# Nanobody design against a Sphingomonadales DUF4440 domain-containing protein

Target, the DUF4440 domain-containing protein (possibly a single domain of it): MLAEDVVIFESGGVERGRAEYASHHLEADAAFTAAVTRKLVSRTDRMQGDMAWVMSVETVSGTYRTRVINSRLIETVILRRMKGQWRIMHIHWSSATING

Starting nanobody, numbered sequentially rather than by an antibody scheme: QVQLVESGGGLVQPGGSLRLSCAASGFTLSIARVAWFRQAPGKEREGVSWLEVLLGSTTYVDSVKDRFTISRHNANNTVYLQMNMLKPEDTAIYYCAASVSFRPGTGASDFNYWGQGTQVTVSS

Computed backbone of the complex, before any changes:
């Protein structure tokens, strides 16, 4: 669950707060996800006390609405345990086309 | 290591109900994207219901909407699928799946861990 005061970075954009994220991101695009294959390349998790961070690399490939997709997806997530519950405090998403 | 175990399948009459359970060990479902998929004989595996993490939203394939409910129970690290008004078309092996990525996605490739499945048969 996103913290109410989460900060999300994606492609040079910034979203501040769960409500702003929700206004732009109500649910996954089912047509897109059905058209592409996503594979985990690597994942690193670390935890210290009530803080955790997860860093992952994935690739996505396929064809969506006549576009060929072949990209690397990068994700960094910062979590804090608050009142026994993990909350997502920060996310950074980026992507780049794979040449070769 | 990570293990997902489905239970609650079985034989039921049309119009009946079943509740499927997905219990995890070695993995915390409270911060994971979780989904139910099903595969009927001779058909490709299809998504049924999704529980996203970022907003806690739930989604369903149209054919089960208003009949199935996905829910999370954090105290026992379990996700449920309540299936009501079951139809013969719901007959399938049902799989629980979980993702390590926080980015939303509904395709089978978006999920990293899978259970072995539980059979649901809806028949007179």
């Amino acid at each position: 669950m996103l913290a109410e005061d989460v900060v999300i970075f994606e492609s040079g954009g910034v979203e501040r707060g769960r409500a702003e994220y929700a206004s732009h991101h109500l649910e996954a695009d089912a047509a897109f996800t059905a058209a592409v294959t996503r594979k985990l390349v690597s994942r690193t998790d670390r935890m210290q006390g009530d803080m955790a961070w997860v860093m992952s690399v994935e690739t996505v490939s396929g064809t969506y609405r006549t576009r060929v997709i072949n990209s690397r997806l990068i994700e960094t997530v910062i979590l804090r345990r608050m009142k026994g519950q993990w909350r997502i405090m920060h996310i950074h998403w980026s992507s780049a086309t794979i040449n070769g | 290591q990570v293990q997902l175990v489905e239970s609650g399948g079985g034989l039921v009459q049309p119009g009946g109900s079943l509740r499927l359970s997905c219990a995890a060990s070695g993995f915390t479902l409270s911060i994971a994207r979780v989904a139910w998929f099903r595969q009927a004989p001779g058909k490709e595996r299809e998504g049924v219901s999704w529980l996203e993490v970022l907003l806690g939203s739930t989604t369903y394939v149209d054919s089960v909407k208003d009949r199935f409910t996905i829910s999370r129970h954090n105290a026992n690290n379990t996700v449920y699928l309540q299936m009501n008004m079951l139809k013969p078309e719901d007959t399938a092996i049902y799989y629980c799946a979980a993702s390590v990525s926080f980015r939303p996605g509904t395709g089978a490739s978006d999920f990293n861990y899978w259970g072995q499945g539980t059979q649901v048969t809806v028949s007179s």

All structures and binding changes described here were computed, not measured in the lab.

## Trial 1: Val100Ser

Under the Val100Ser variant, interaction with the target was predicted to be strongly disfavoured relative to the starting design, which remained the reference. In the binder's CDR3, Val100 had packed against the target's Arg43. With serine, the complex could not be modelled reliably. A small polar side chain probably could not replace valine's branched, nonpolar surface.

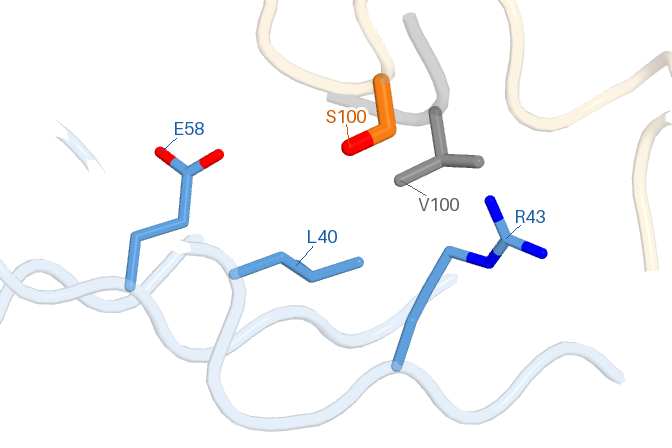
Val100Ser beside the target's Leu40, Arg43 and Glu58, with the old side chain in gray, the new one in orange and target residues in blue. Dashes in these pictures mark polar contacts in a single prediction; some don't hold up in repeat predictions, and the text doesn't count them.

## Trial 2: Ser101Asp

In the Ser101Asp variant, predicted recognition of the target was much poorer, and the reference was kept. The CDR3 serine had hydrogen-bonded to the target's Glu58, whereas the mutant had no dependable binding arrangement. Aspartate cannot normally donate that bond, and its negative charge may have been repelled by the glutamate.

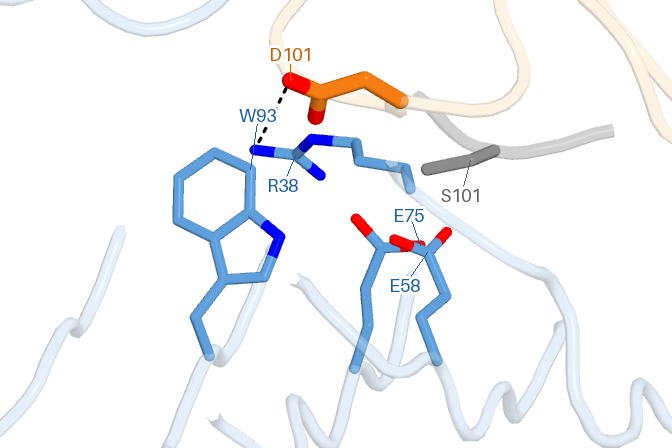
Ser101Asp with the target's Arg38, Glu58, Glu75 and Trp93.

## Trial 3: Gly105Gln

With Gly105Gln, the binder appeared in the model to bind less tightly, so the mutation was dropped. Gly105, in CDR3, had only grazed the target's Ala28 and Thr33. Glutamine packed against target Arg38, and binder Ser101 gained a hydrogen bond to that arginine. However, the binder's Arg103 and Pro104 lost their backbone hydrogen bonds to Arg38, and its Leu55 left target Arg18. The loop may have needed glycine's small size or flexibility.

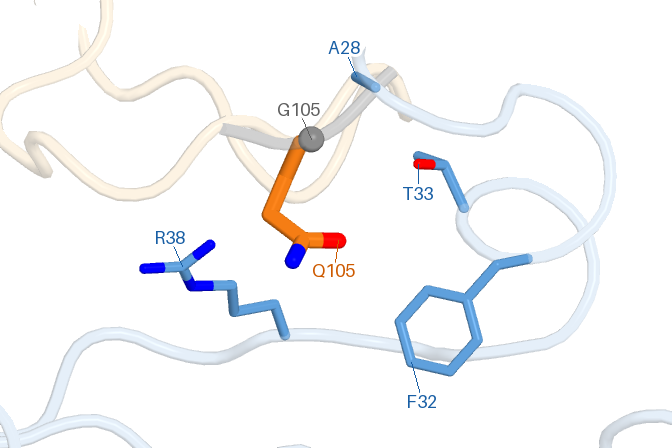
Gly105Gln with the target's Ala28, Phe32, Thr33 and Arg38.

## Trial 4: Leu55Phe

Under the Leu55Phe variant, interaction was predicted to be heavily disfavoured, and the reference stood. Leu55, in CDR2, had rested on the target's helical residues Arg18, Tyr21 and Ala22. The placement of the mutant on the target was uncertain. Phenylalanine is also hydrophobic, so its larger, rigid ring was the likelier problem.

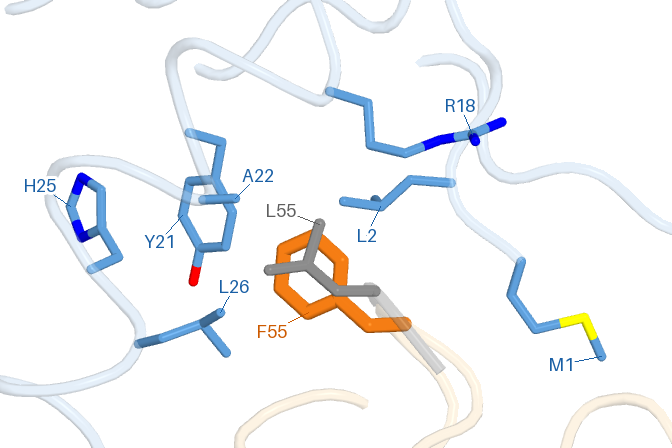
Leu55Phe among target residues including Arg18, Tyr21 and Ala22.

## Trial 5: Asn112Tyr

In the Asn112Tyr variant, predicted recognition was better, and this design became the reference. Asn112, late in CDR3, had scarcely reached the target's Leu40. Tyrosine packed against Lys39 and Leu40 on a target strand and hydrogen-bonded to target Arg38 and Glu58. Binder Ser101 also gained a hydrogen bond to Arg38, while binder Arg103 no longer lay close to that like charge. The gain plausibly came from a ring long enough to reach the strand, tipped with a hydroxyl that can both donate and accept hydrogen bonds.

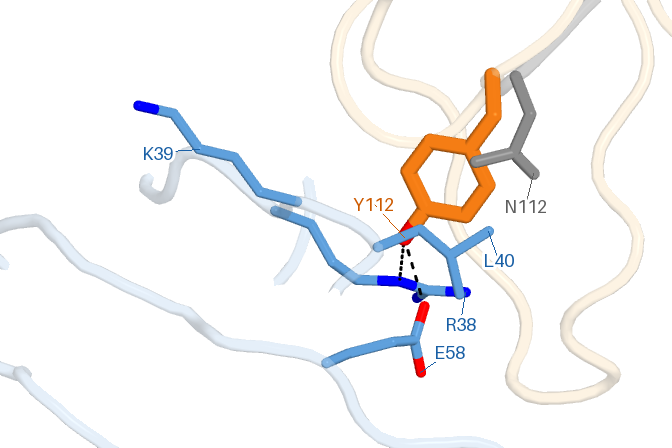
Asn112Tyr with the target's Arg38, Lys39, Leu40 and Glu58.

## Trial 6: Tyr112Arg

With Tyr112Arg, the binder was predicted to bind less tightly than the new reference, so tyrosine stayed. Arginine made only glancing contact with the target's Leu40, giving up the ring's packing and the hydrogen bonds to target Arg38 and Glu58. Binder Val100 gained packing on Leu40, but binder Ser101 lost its bond to Glu58. No salt bridge to Glu58 formed, perhaps because the target's Arg38 and Lys39 discouraged another positive charge.

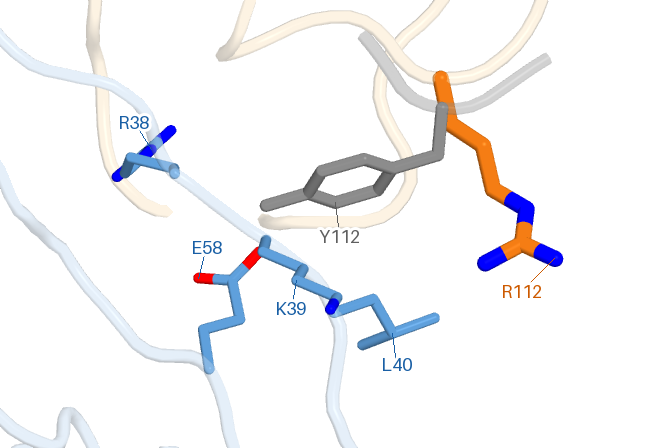
Tyr112Arg with the target's Arg38, Lys39, Leu40 and Glu58.

## Trial 7: Leu54Ile

Under the Leu54Ile variant, predicted interaction was disfavoured, and leucine was retained. In CDR2, Leu54 had made backbone-to-backbone hydrogen bonds with the target's Met1 and Leu2 and packed on its Leu2, Tyr21 and Trp93. Isoleucine kept that packing and added target Ile91, but lost the bond to Met1. Binder Val100 also gained packing on target Leu40, and binder Ser101 a hydrogen bond to target Glu75. These mixed changes did not clearly explain the result, although branching nearer the backbone may have disturbed the pairing with the target's N-terminus.

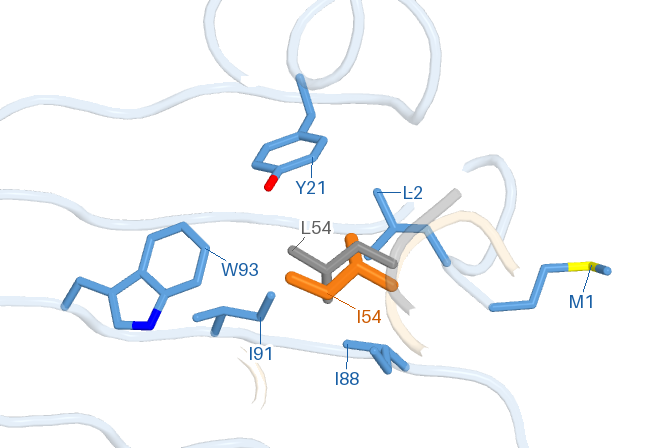
Leu54Ile among target residues including Met1, Leu2, Tyr21, Ile91 and Trp93.

## Trial 8: Ser109Gln

In the Ser109Gln variant, modelled recognition was poorer, leaving the reference unchanged. Ser109, in CDR3, had packed on the target's Thr37 and hydrogen-bonded to the backbone of its Arg38. Glutamine kept only the packing, and binder Arg103 lost its backbone hydrogen bond to target Glu75. The longer side chain probably could not put a polar group where serine's hydroxyl had been.

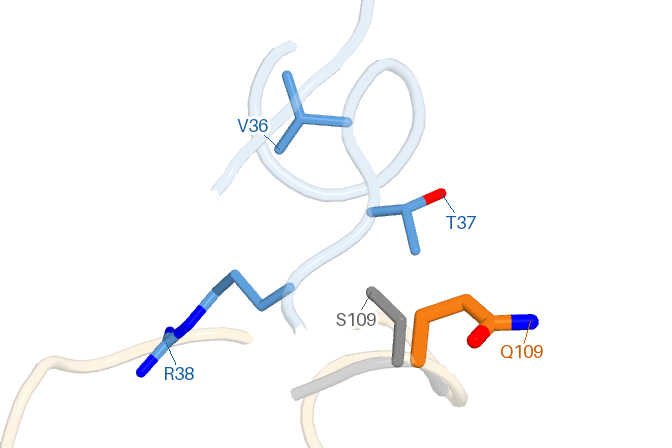
Ser109Gln with the target's Val36, Thr37 and Arg38.

## Trial 9: Ser109Asn

With Ser109Asn, the binder was expected to bind less tightly, and serine was kept. Asparagine still packed on the target's Thr37, but hydrogen-bonded to the backbone of target Val36 instead of Arg38. The binder's Arg103 and Pro104 lost their backbone bonds to Arg38, though its Val100 gained packing on target Leu40. Neither amide reproduced serine's bond, suggesting that a short hydroxyl best matched the spacing to this strand.

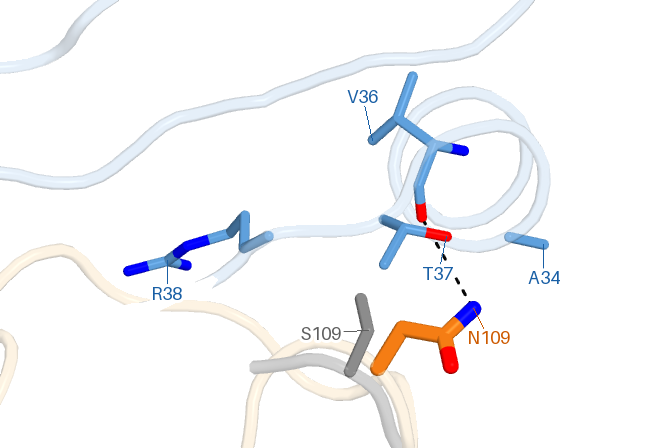
Ser109Asn with the target's Ala34, Val36, Thr37 and Arg38.

## Trial 10: Glu52Leu

Under the Glu52Leu variant, interaction was computed to be disfavoured, and the mutation was not carried forward. Glu52, in CDR2, had made no consistent contact with the target. Leucine packed against target Met1, a reasonable hydrophobic pairing, but the binder sat differently on the target. The new contact therefore belonged to another arrangement and did not itself explain the decline.

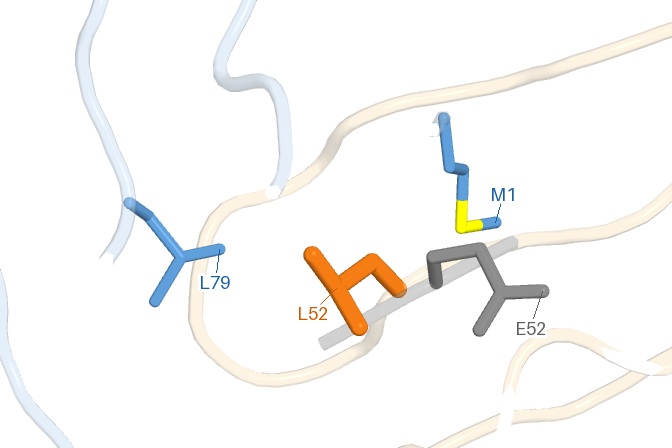
Glu52Leu with the target's Met1 and Leu79, with the old binder superposed on the new pose.

## Trial 11: Tyr112Phe

In the Tyr112Phe variant, predicted recognition was poorer, and the reference held. Phenylalanine preserved the packing on the target's Lys39 and Leu40 and also lay against its Glu58, but the hydrogen bonds to target Arg38 and Glu58 were gone. Because the two side chains differ only by a hydroxyl, this pointed to that group as part of tyrosine's advantage.

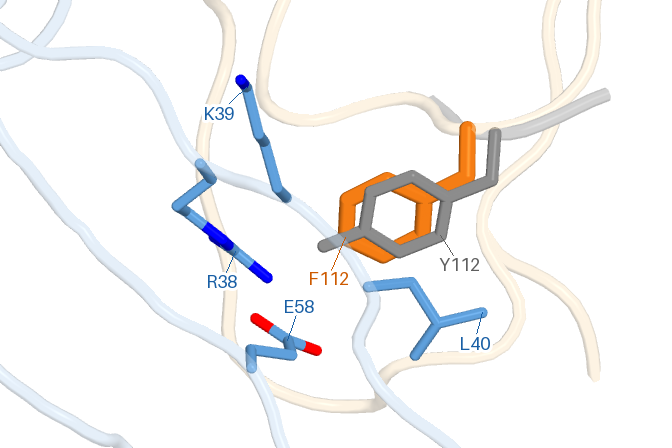
Tyr112Phe with the target's Arg38, Lys39, Leu40 and Glu58.

## Trial 12: Leu54His

With Leu54His, the binder appeared in the model to bind far less tightly, so leucine stayed. Histidine kept the backbone bond to target Leu2 and the packing on Leu2 and Tyr21, and added a hydrogen bond to Tyr21, but lost target Met1 and Trp93. Binder Phe102 and Arg103 found new contacts, while binder Ile31, Val53 and Leu55 lost theirs with target Trp86, Met1 and Ala22, respectively. A polar ring seemed a poor fit for this hydrophobic patch. Since isoleucine had also fallen short, leucine's shape probably mattered too.

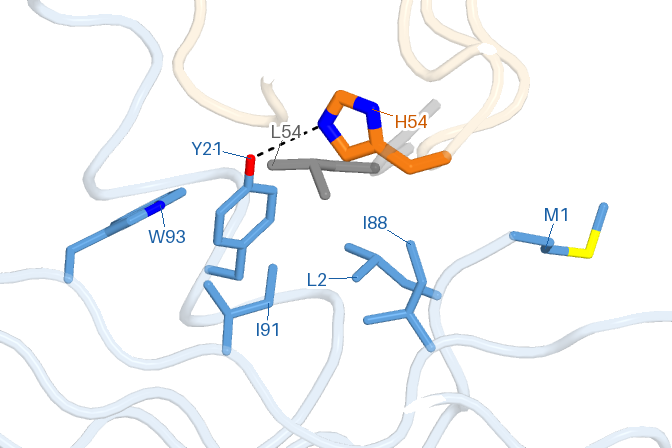
Leu54His among target residues including Met1, Leu2, Tyr21 and Trp93.

## Trial 13: Tyr112Lys

Under the Tyr112Lys variant, predicted interaction was disfavoured, and tyrosine was retained. Like arginine, lysine only brushed the target's Leu40 and made neither of tyrosine's hydrogen bonds, to target Arg38 and Glu58. A flexible, positive side chain apparently could not stand in for the ring along this strand.

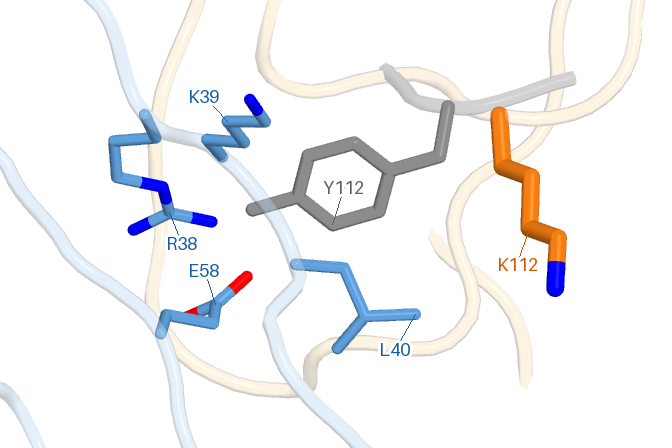
Tyr112Lys with the target's Arg38, Lys39, Leu40 and Glu58.

## Trial 14: Thr106Asp

In the Thr106Asp variant, computed recognition was much poorer, and the mutation was discarded. In the reference, this CDR3 threonine had only lightly touched the target's Ala30 and Thr33, and aspartate just grazed Thr33. Larger changes lay elsewhere. The binder's Phe27 and Ser30 moved onto target Val54, Phe27 also met target Asp45, and binder Ile31, Val53 and Leu54 lost contacts with target Trp86, Met1 and Trp93, respectively. The local contacts did not explain so broad a shift.

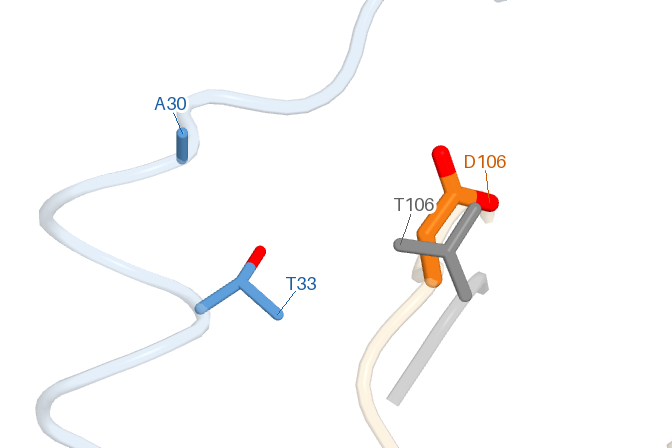
Thr106Asp with the target's Ala30 and Thr33.

## Trial 15: Tyr112Asp

With Tyr112Asp, the binder was predicted to bind much less tightly, and the reference was unchanged. No trustworthy model of the complex emerged. Aspartate lacks the ring that had packed on the target's Lys39 and Leu40, and it may have been repelled by target Glu58, one of tyrosine's hydrogen-bond partners. Neither charge had proved a substitute for tyrosine.

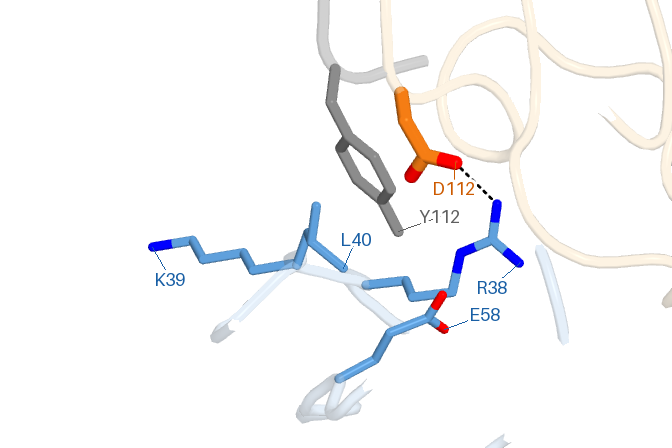
Tyr112Asp with the target's Arg38, Lys39, Leu40 and Glu58.

## Trial 16: Ser99Tyr

Under the Ser99Tyr variant, interaction was predicted to be strongly disfavoured, so serine was kept. Ser99, early in CDR3, had no lasting target contact. Tyrosine hydrogen-bonded to target Arg38, and binder Arg33 no longer lay near that like charge. However, binder Ile31 left target Trp86, binder Val53 lost its backbone bond to target Met1, and the binder's Phe27 and Ser30 settled on target Val54. Making room for the ring may have cost more than the new bond returned.

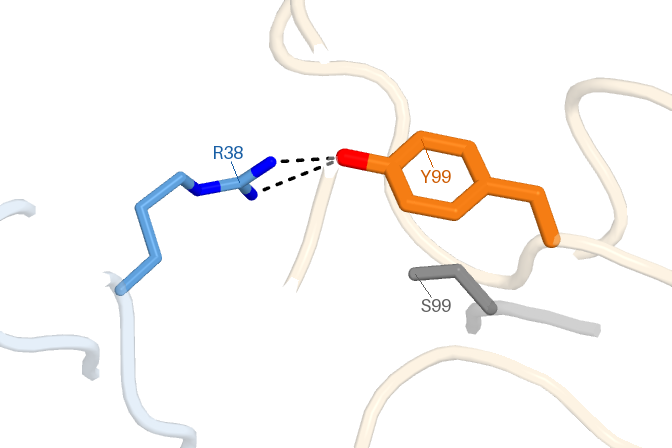
Ser99Tyr with the target's Arg38.

## Trial 17: Arg33Ser

In the Arg33Ser variant, predicted recognition was better, and it became the reference, with Tyr112 retained. Arg33, in CDR1, had placed a positive charge near the target's Arg38. Serine made no regular target contact, so the gain probably came from relieving repulsion. CDR3 also adjusted: Val100 packed on target Leu40, Ser109 packed on target Arg38, and Ser101 exchanged target Glu58 for Glu75 as a hydrogen-bond partner. Binder Arg103 and Pro104 lost backbone bonds to Glu75 and Arg38, respectively, which were evidently not indispensable.

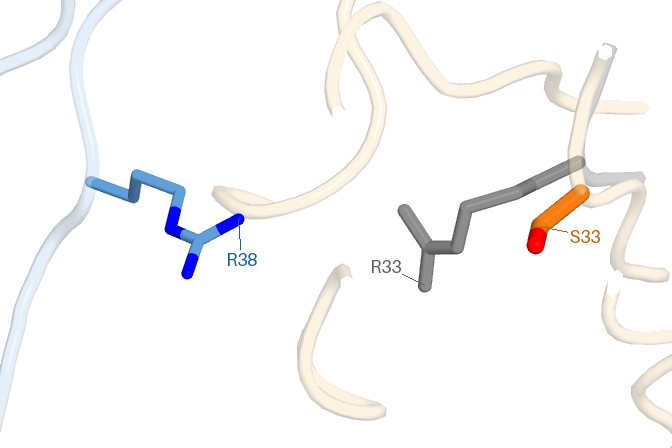
Arg33Ser with the target's Arg38.

## Trial 18: Gly105Tyr

With Gly105Tyr, the binder was expected to bind far less tightly than the updated reference, and glycine stayed. Glycine had only skimmed the target's Ala28, Thr33 and Arg38. Tyrosine packed on Arg38, and binder Ser101 regained its bond to target Glu58. But binder Phe102 lost packing on target Leu79, binder Ser109 lost packing on Arg38, and binder Tyr112 lost a hydrogen bond to the backbone of target Lys39. As with glutamine, added bulk seemed to unsettle contacts elsewhere in the loop.

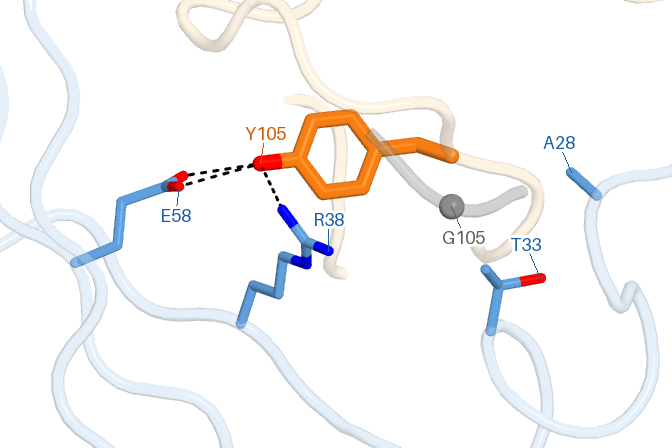
Gly105Tyr with the target's Ala28, Thr33, Arg38 and Glu58.

## The resulting design

The best design carried Asn112Tyr and Arg33Ser. Its predicted binding was far better than that of the starting nanobody, and its interface was modelled with confidence.

Final sequence: QVQLVESGGGLVQPGGSLRLSCAASGFTLSIASVAWFRQAPGKEREGVSWLEVLLGSTTYVDSVKDRFTISRHNANNTVYLQMNMLKPEDTAIYYCAASVSFRPGTGASDFYYWGQGTQVTVSS

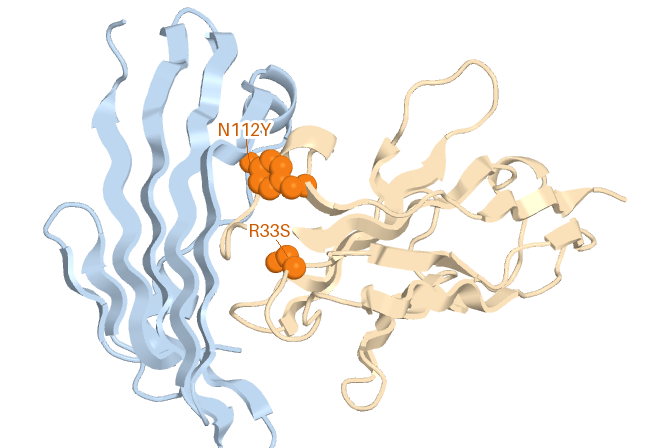
The whole final complex, with the target in pale blue, the binder in pale orange and the side chains that differ from the start as orange spheres.

## What this target wants from a binder

The predictions favoured a CDR3 that engaged the target strand around Arg38. Tyrosine suited binder position 112, packing along target Arg38 to Leu40 and hydrogen-bonding to Glu58. Valine at 100 covered target Leu40 and Arg43. Small hydroxyls suited 101, bonded to target Arg38 and Glu75, and 109, bonded to the Arg38 backbone.

In CDR2, leucine was favoured at 54, against target Leu2, Tyr21, Ile91 and Trp93, and at 55, against the helical Arg18, Tyr21 and Ala22. The backbone at binder positions 53 and 54 paired with the target's N-terminus.

Other contacts came from positions that were never varied. Binder Phe102 packed among target Val54, Val77, Leu79 and Ile88, and binder Ile31 lay on target Leu79 and Trp86. The binder's Arg103 and Asp110 formed salt bridges with the target's Glu10 and Arg38, respectively.

The predictions favoured a small neutral residue over arginine at binder position 33, near target Arg38. They argued against aspartate at 101, 106 or 112, positive charge at 112, rings at 54 or 55, leucine at 52, and added bulk at 99, 105 or 109. A new contact tended not to help when it displaced existing ones.